# Mutating a minibinder against a bacterial four-helix bundle protein

The target was a four-helix bundle protein from bacteria.

Target sequence: MKYPLEDRCREFADRTIIYCRQLPTDVVTRELVRQLVRSAGSVAANYFEANESLSKKDFLFHLRIARKEAKESELWLYFLRPMEKNSSTNRELQKEANELLRIFTAIIKKSE

Starting binder sequence: MKERLKQIRDVLKRLMKHAKHLSDEGKERILKVLDAIEEKLEEWKKDGGEDDDDKKEIEDILAEVEAYKKKIRKALAQ

In silico complex, binder last:
């Protein structure tokens, strides 16, 4: 059985990494990128773990982490905007992070 | 130099406005970003070539960063 949201989470992480490669290499940008890549990867990892869970408790535990990391990814992207020029990709990624946050919230609400 | 300082001030402003919405772990990560900002500002101060107004602005921003780091550490200690 395939979960379409897994592909979406994987794509979000991949697009985030591609975006980050385009950014300047100064020390401040590099630290912001480190934090963003960690949080974006954590969204996917925790959603995958939720889908592999054996109990409702473990499912919700991982899904709540995925939601938290989606919110943090949106904020790390927002913090990065001053360090770049004229990129619509950042805004698209912020929108996707927010959409993932809302999707996870709906799933959590239905499963609680 | 003015554009570089504007970039840093904008990042700092965004961090100061929104960091409270992060988890305790996220707040610890903000401290790492603040350390990076301090490192960059100290590098610019050492390189010379900037006028006295730029050096004063760098020192003012460094003081703001230190005050904010203390505020975050206090929040994490509760």
């Amino acid at each position: 059985m395939k979960y379409p949201l897994e592909d979406r989470c994987r794509e979000f992480a991949d697009r985030t990494i591609i975006y980050c490669r385009q950014l300047p290499t100064d020390v401040v940008t590099r630290e912001l990128v480190r934090q963003l890549v960690r949080s974006a990867g954590s969204v996917a990892a925790n959603y995958f773990e939720a889908n592999e869970s054996l109990s409702k408790k473990d499912f919700l535990f991982h899904l709540r982490i995925a939601r938290k990391e989606a919110k943090e990814s949106e904020l790390w992207l927002y913090f990065l905007r001053p360090m770049e020029k004229n990129s619509s990709t950042n805004r698209e990624l912020q929108k996707e992070a927010n959409e993932l946050l809302r999707i996870f919230t709906a799933i959590i609400k239905k499963s609680e | 130099m003015k554009e570089r300082l504007k970039q840093i001030r904008d990042v700092l402003k965004r961090l100061m406005k929104h960091a409270k919405h992060l988890s305790d772990e996220g707040k610890e990560r903000i401290l790492k970003v603040l350390d990076a900002i301090e490192e960059k500002l100290e590098e610019w101060k050492k390189d010379g070539g900037e006028d006295d107004d730029d050096k004063k602005e760098i020192e003012d921003i460094l003081a703001e960063v230190e005050a904010y780091k203390k505020k975050i550490r206090k929040a994490l200690a509760q």

Every structure and binding outcome described here was predicted by computation, and none was measured.

## Beside the target's Trp76 and Pro82

The first variant had lysine in place of Arg4 and valine in place of Ile30. Arg4, in the binder's first helix, had no lasting contact, while Ile30, in the second, lay against the target's Trp76. Relative to the starting design, the pair made the predicted interaction much stronger, and this variant became the parent. Lys4 also stayed clear of the target, Val30 only grazed Trp76, and the binder's Ile8 reached the target's Val28. The smaller valine may have let the helices settle closer, but neither mutation was tested alone.

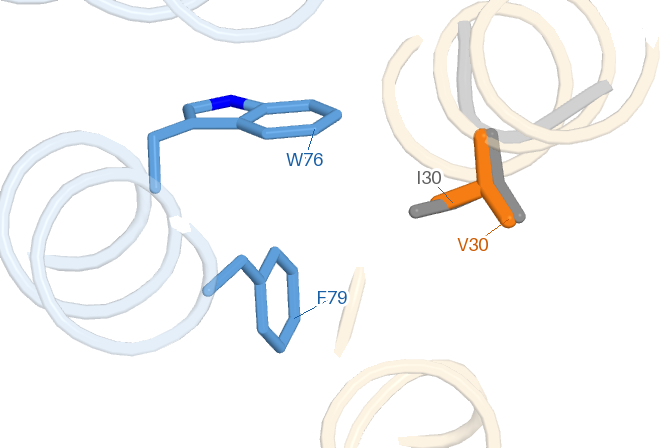
Valine in place of Ile30 near the target's Trp76 and Phe79, with the old side chain gray, the new one orange and target residues blue. These views use one predicted model apiece and draw its polar contacts as dashes; the text goes by what most predictions agree on, which may be fewer bonds.

Next came glutamate in place of Asp10, a first-helix residue resting on the target's Pro82. This mutation was predicted to strengthen binding and was carried forward. Glu10 touched the same proline. Its extra methylene may have covered the ring better while preserving the negative charge, and glutamate generally suits a helix better than aspartate does.

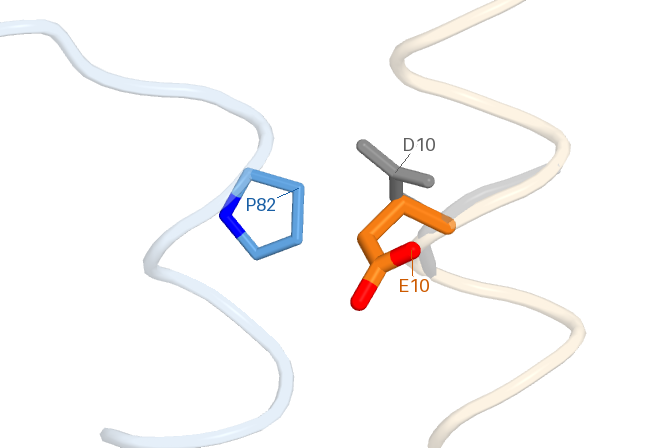
Glutamate in place of Asp10, with the target's Pro82.

Histidine was then put in place of Val30, which had only brushed the target's Trp76. The variant was expected to lose much affinity and was set aside. His30 leaned on the target's Phe79, and the binder's Arg29 gained a salt bridge to the target's Glu72. However, the binder's loop let go: Leu22 left the target's Glu72 and Leu75, and Ser23 lost its hydrogen bond to Glu72. The bulky, polar ring probably disturbed the fit of its neighbors.

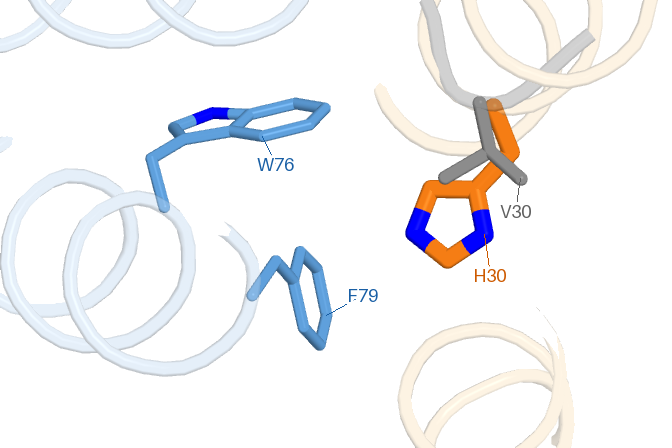
Histidine in place of Val30, with the target's Trp76 and Phe79.

## The early turns of the second helix

The following variant carried asparagine in place of Arg29. This arginine hydrogen-bonded to the target's Gln35 and packed against Gln35, Trp76 and the similarly charged Arg38. Modelled binding was greatly diminished, so the parent stayed. Asn29 kept the hydrogen bond and the Trp76 contact but no longer reached Arg38. Arginine's long side chain apparently offered packing worth more than any relief from charge repulsion.

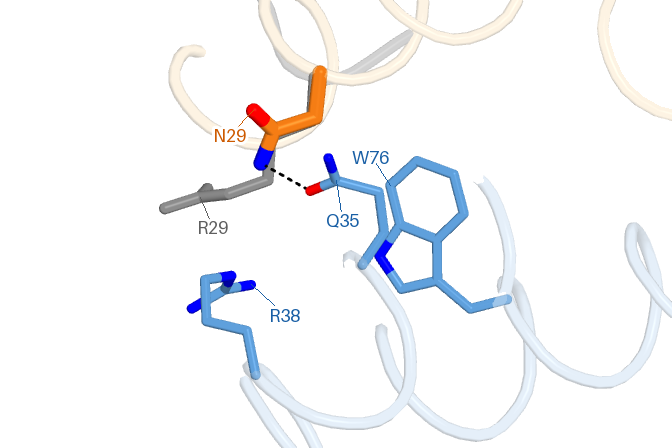
Asparagine in place of Arg29, with the target's Gln35, Arg38 and Trp76.

One turn along, glutamine was tried in place of Lys32, which lay against the target's Glu31. The prediction was a large step back from the parent. Gln32 formed hydrogen bonds to the target's Arg34 and Gln35 but left Glu31. Those bonds, which would compete with water, probably could not make up for losing a positive side chain beside an acidic one.

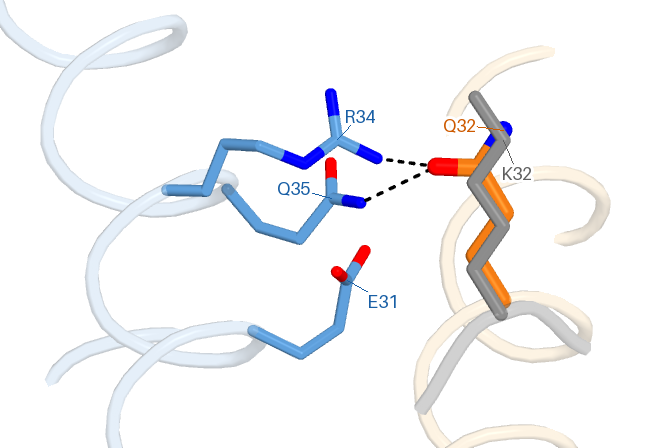
Glutamine in place of Lys32, with the target's Glu31, Arg34 and Gln35.

## Position 14 and the middle of the second helix

In the first helix, methionine went in place of Arg14. The arginine hydrogen-bonded to the backbone of the target's Tyr78 and packed on Tyr78, Phe79 and Pro82. Compared with the parent, the predicted interaction was far weaker. No reliable binding arrangement emerged, so new contacts could not be read. Methionine is long and flexible but cannot donate that hydrogen bond, which may have fixed the helix in position.

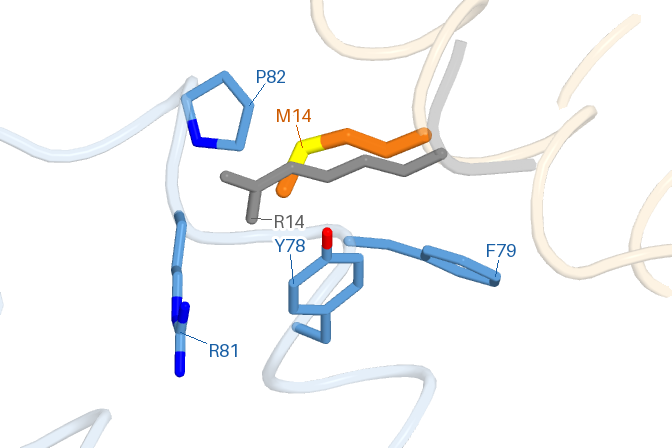
Methionine in place of Arg14, with the target's Tyr78, Phe79, Arg81 and Pro82.

Another variant combined glutamate in place of Arg14 with leucine in place of Ala36. Arg14 had the contacts just described, and Ala36, in the second helix, sat against the target's Val27, Val28 and Glu31. The pair was predicted to weaken binding sharply and was dropped. The binder docked differently, with Glu14 beside the target's likewise negative Glu31, and Leu36 on the target's Tyr78, Phe79 and Pro82. Either the missing arginine or the added bulk could have dislodged it.

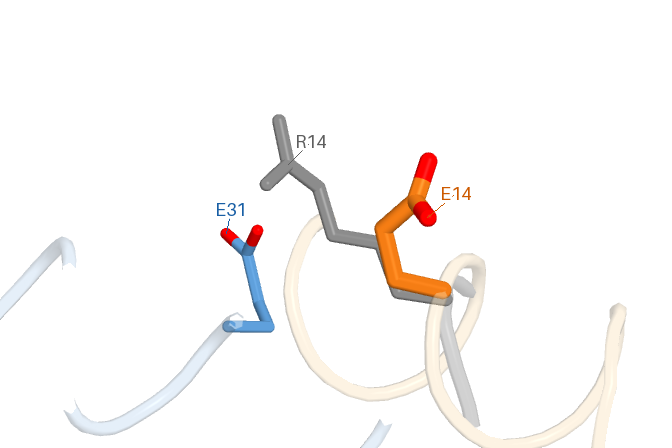
Glutamate in place of Arg14 near the target's Glu31, with the old binder superimposed on the new pose.

Leucine was next placed where the binder's Val33 had touched the target's Glu31, Leu32 and Trp76. This variant was expected to give up much of the parent's affinity. Leu33 retained Glu31 and Leu32 but lost Trp76. The binder's Lys32 also came off the target's Glu31, and its Ala36 off the target's Val28, suggesting that the longer side chain propped the helix away from the surface.

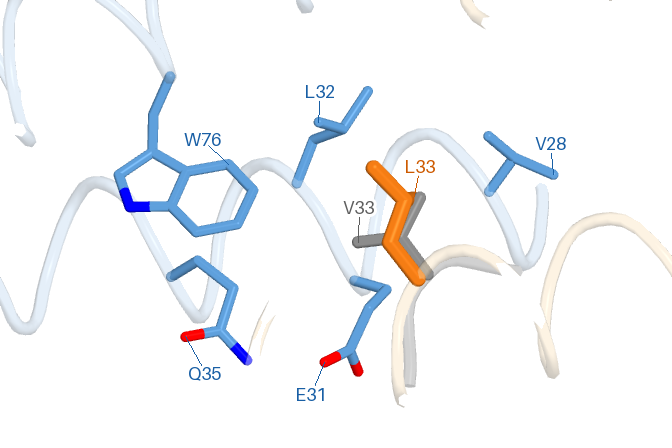
Leucine in place of Val33, with the target's Val28, Glu31, Leu32, Gln35 and Trp76.

Valine in place of Ile37 shortened a second-helix side chain that rested on the target's Val28. Computed binding was severely reduced, and the parent was kept. The complex could not be modelled with confidence. Isoleucine's additional carbon may have been needed to reach Val28 or to support the binder's own core.

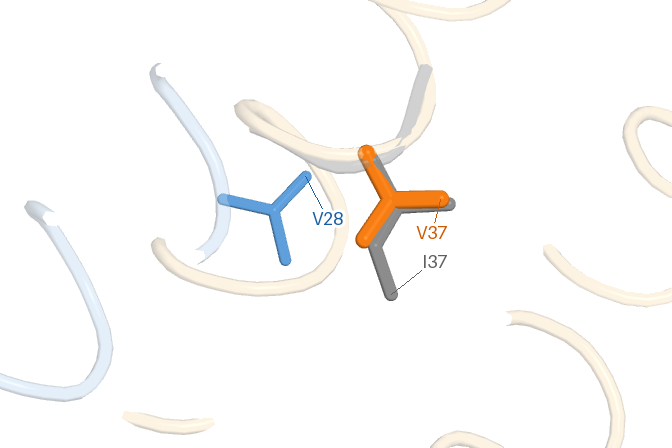
Valine in place of Ile37 near the target's Val28, with the variant superimposed on the earlier design's pose.

Phenylalanine was then tried in place of Arg14, the binder's link to the target's Tyr78, Phe79 and Pro82. This was a large predicted regression from the parent, with no dependable pose. An aromatic ring might seem suited to such neighbors, but like methionine and glutamate it could not donate a hydrogen bond to the Tyr78 backbone, a plausible common cause of the losses here.

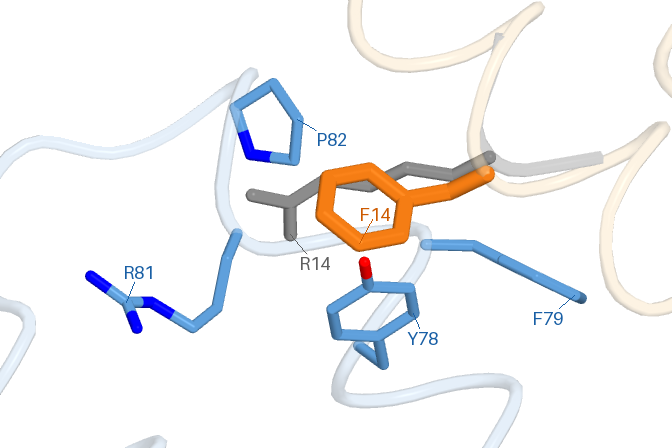
Phenylalanine in place of Arg14 near the target's Tyr78, Phe79, Arg81 and Pro82, with the variant superimposed on the earlier design's pose.

## Packing along both helices

Glutamate in place of Val11 altered a first-helix residue that packed against the target's Pro82 and Met83. It made the predicted interaction much weaker than the parent's, and the binder's placement became uncertain. Burying a carboxylate against these nonpolar residues would probably have stripped away its water without supplying a partner.

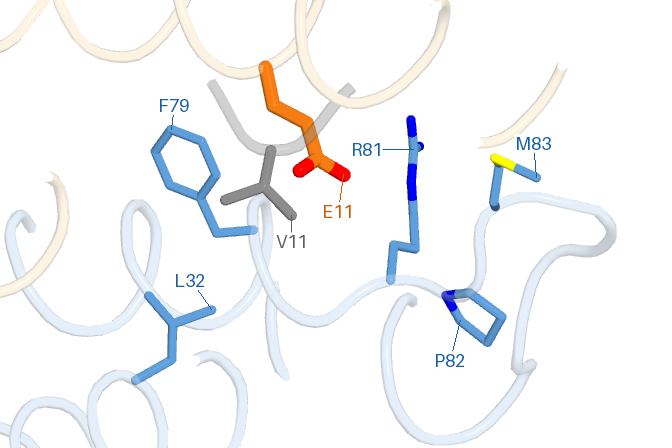
Glutamate in place of Val11, with the target's Leu32, Phe79, Arg81, Pro82 and Met83.

The next variant had asparagine in place of Glu10, leucine in place of Ala36 and threonine in place of Ile37. The old residues had touched, respectively, the target's Pro82, its patch of Val27, Val28 and Glu31, and Val28 alone. Together the mutations were predicted to weaken binding greatly, and none was kept. No trustworthy pose was found. Shortening position 37 had already been costly by itself, but the blame could not be divided here.

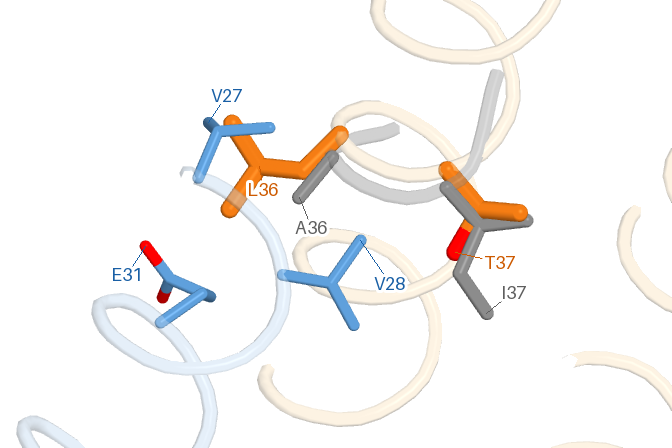
Leucine in place of Ala36 and threonine in place of Ile37 near the target's Val27, Val28 and Glu31, with the variant superimposed on the earlier design's pose.

Phenylalanine was also tried in place of Arg29, which spanned the target's Gln35, Arg38 and Trp76. The variant was expected to lose a great deal of affinity, and its docking was unresolved. Asparagine had offered a hydrogen bond without reach, and phenylalanine offered bulk without a hydrogen bond. The site seemed to favor a long, flexible side chain with a polar tip.

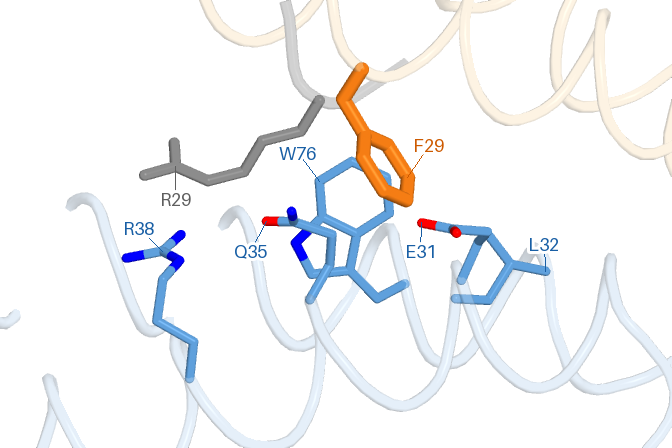
Phenylalanine in place of Arg29, with the target's Glu31, Leu32, Gln35, Arg38 and Trp76.

Isoleucine in place of Leu15 reshaped a first-helix side chain lying on the target's Phe79. Modelled binding was enhanced, and this variant became the parent. Ile15 still touched Phe79, and the binder's Gln7 gained contact with the target's Met83. Branching nearer the backbone may have adjusted how the helix sat while keeping the contact hydrophobic.

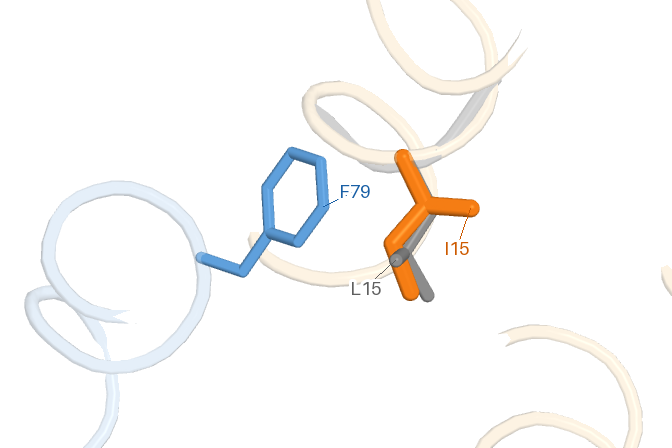
Isoleucine in place of Leu15, with the target's Phe79.

## Facing the target's Val27, Val28 and Phe79

Lysine in place of Glu10 was combined with leucine in place of Ala36 and valine in place of Ile37. In the parent, Glu10 touched the target's Pro82, Ala36 its Val27, Val28 and Glu31, and Ile37 its Val28. The prediction was a regression, so the parent stood. The binder adopted another pose, in which Lys10 had no steady partner, Leu36 met the target's Tyr78, Phe79 and Pro82, and Val37 met Phe79. Leucine may have been too large for alanine's original site.

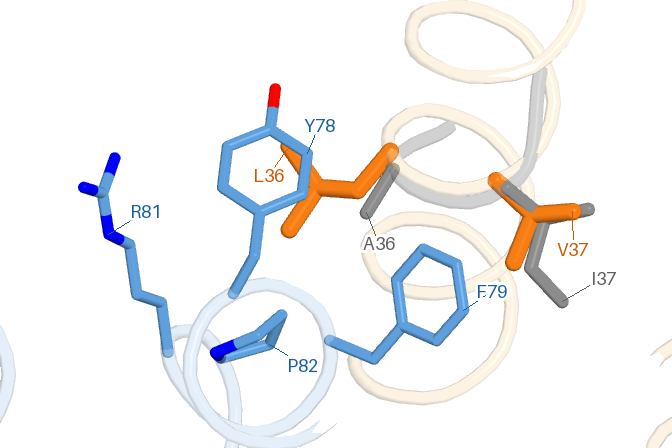
Leucine in place of Ala36 and valine in place of Ile37 near the target's Tyr78, Phe79, Arg81 and Pro82, with the old binder superimposed on the new pose.

Leucine in place of Ala36 and valine in place of Ile37 were then tested with Glu10 retained, again changing the face that met the target's Val27, Val28 and Glu31. Relative to the parent, the predicted interaction was far weaker. The pose again shifted, putting Leu36 on the target's Tyr78 and Pro82, and Val37 on its Phe79. Lys10 thus seemed to have softened the previous loss, although its contacts did not explain how.

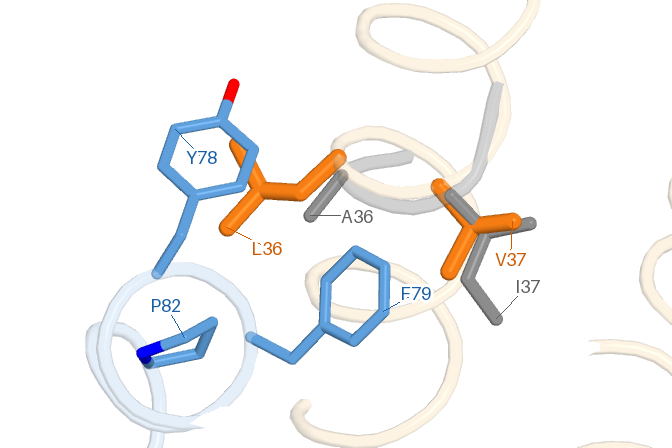
Leucine in place of Ala36 and valine in place of Ile37 near the target's Tyr78, Phe79 and Pro82, with the old binder superimposed on the new pose.

Another variant had arginine in place of Lys4, phenylalanine in place of His18 and leucine in place of Lys40. Lys4 had no regular partner, His18 in the first helix lay on the target's Tyr78 and Phe79, and Lys40 in the second lay on its Val27 and Val28. The combination was predicted to strengthen binding and became the parent. All three positions kept their contact patterns, the binder's Val30 packed on the target's Trp76, and its Arg14 was no longer close to the target's positive Arg81. Phe18 and Leu40 plausibly matched their hydrophobic partners better, though no mutation was isolated.

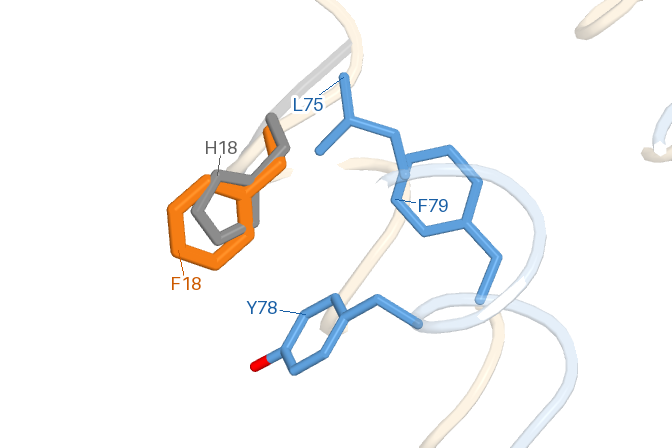
Phenylalanine in place of His18, with the target's Leu75, Tyr78 and Phe79.

Alanine in place of Glu10 was paired with glutamate in place of Ala36. The old residues touched the target's Pro82 and its Val27, Val28 and Glu31, respectively. This variant was expected to lose much affinity and was not kept. Both positions held their partners, but Glu36 brought negative charge beside the target's Glu31, and the binder's Arg14 again approached the target's Arg81. Repulsion probably contributed, as may the smaller side chain at position 10.

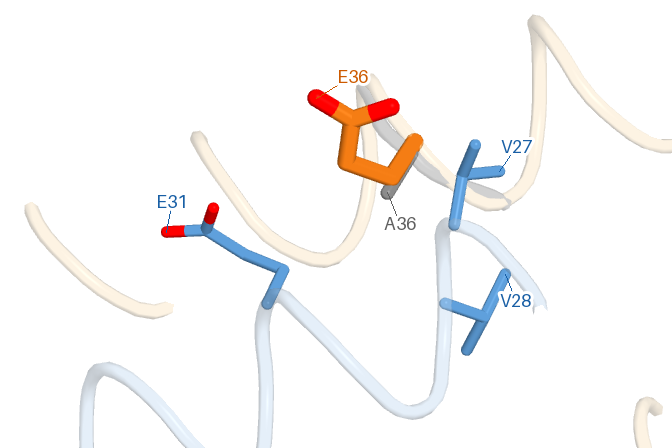
Glutamate in place of Ala36, with the target's Val27, Val28 and Glu31.

## The interface as a whole

The best design was the parent that introduced Phe18 and Leu40. It also carried Glu10, Ile15 and Val30, with position 4 back at its original arginine. It had a confidently modelled interface and was predicted to bind much more strongly than the starting design.

Final binder sequence: MKERLKQIREVLKRIMKFAKHLSDEGKERVLKVLDAIEELLEEWKKDGGEDDDDKKEIEDILAEVEAYKKKIRKALAQ

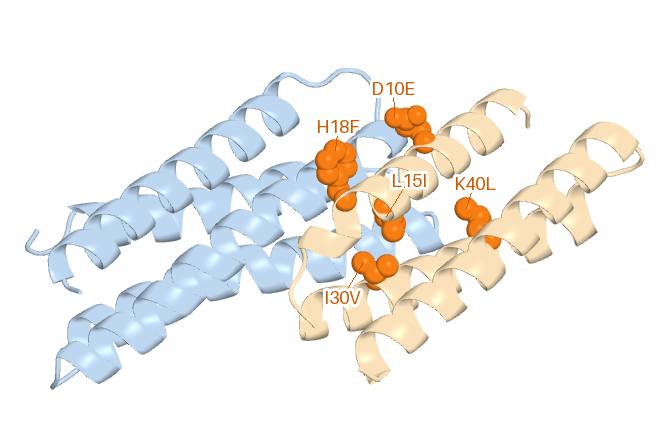
The whole final complex, with the target pale blue, the binder pale orange and side chains that differ from the start as orange spheres.

On the binder's first helix, the predictions favored hydrophobic side chains facing the target's Tyr78, Phe79, Pro82 and Met83: valine at 11, isoleucine at 15 and, with less direct evidence, phenylalanine at 18. Glutamate was preferred to aspartate at 10. Arginine at 14, with its hydrogen bond to the target's backbone, outdid every replacement tried. In the loop, the binder's Leu22 and Ser23 held the target's Glu72 region, though neither was mutated.

On the second helix, the predictions favored arginine at 29 for reach and hydrogen bonding, and lysine at 32 beside the target's Glu31. The nonpolar positions appeared to need closely matched sizes: valine at 30 and 33 against the target's Trp76, then alanine at 36, isoleucine at 37 and probably leucine at 40 over its Val27 and Val28 patch. The models argued against added bulk at 30 or 33, shortening at 37 and negative charge at 11. Leucine or glutamate at 36 also looked best avoided, although both were tested only alongside other mutations.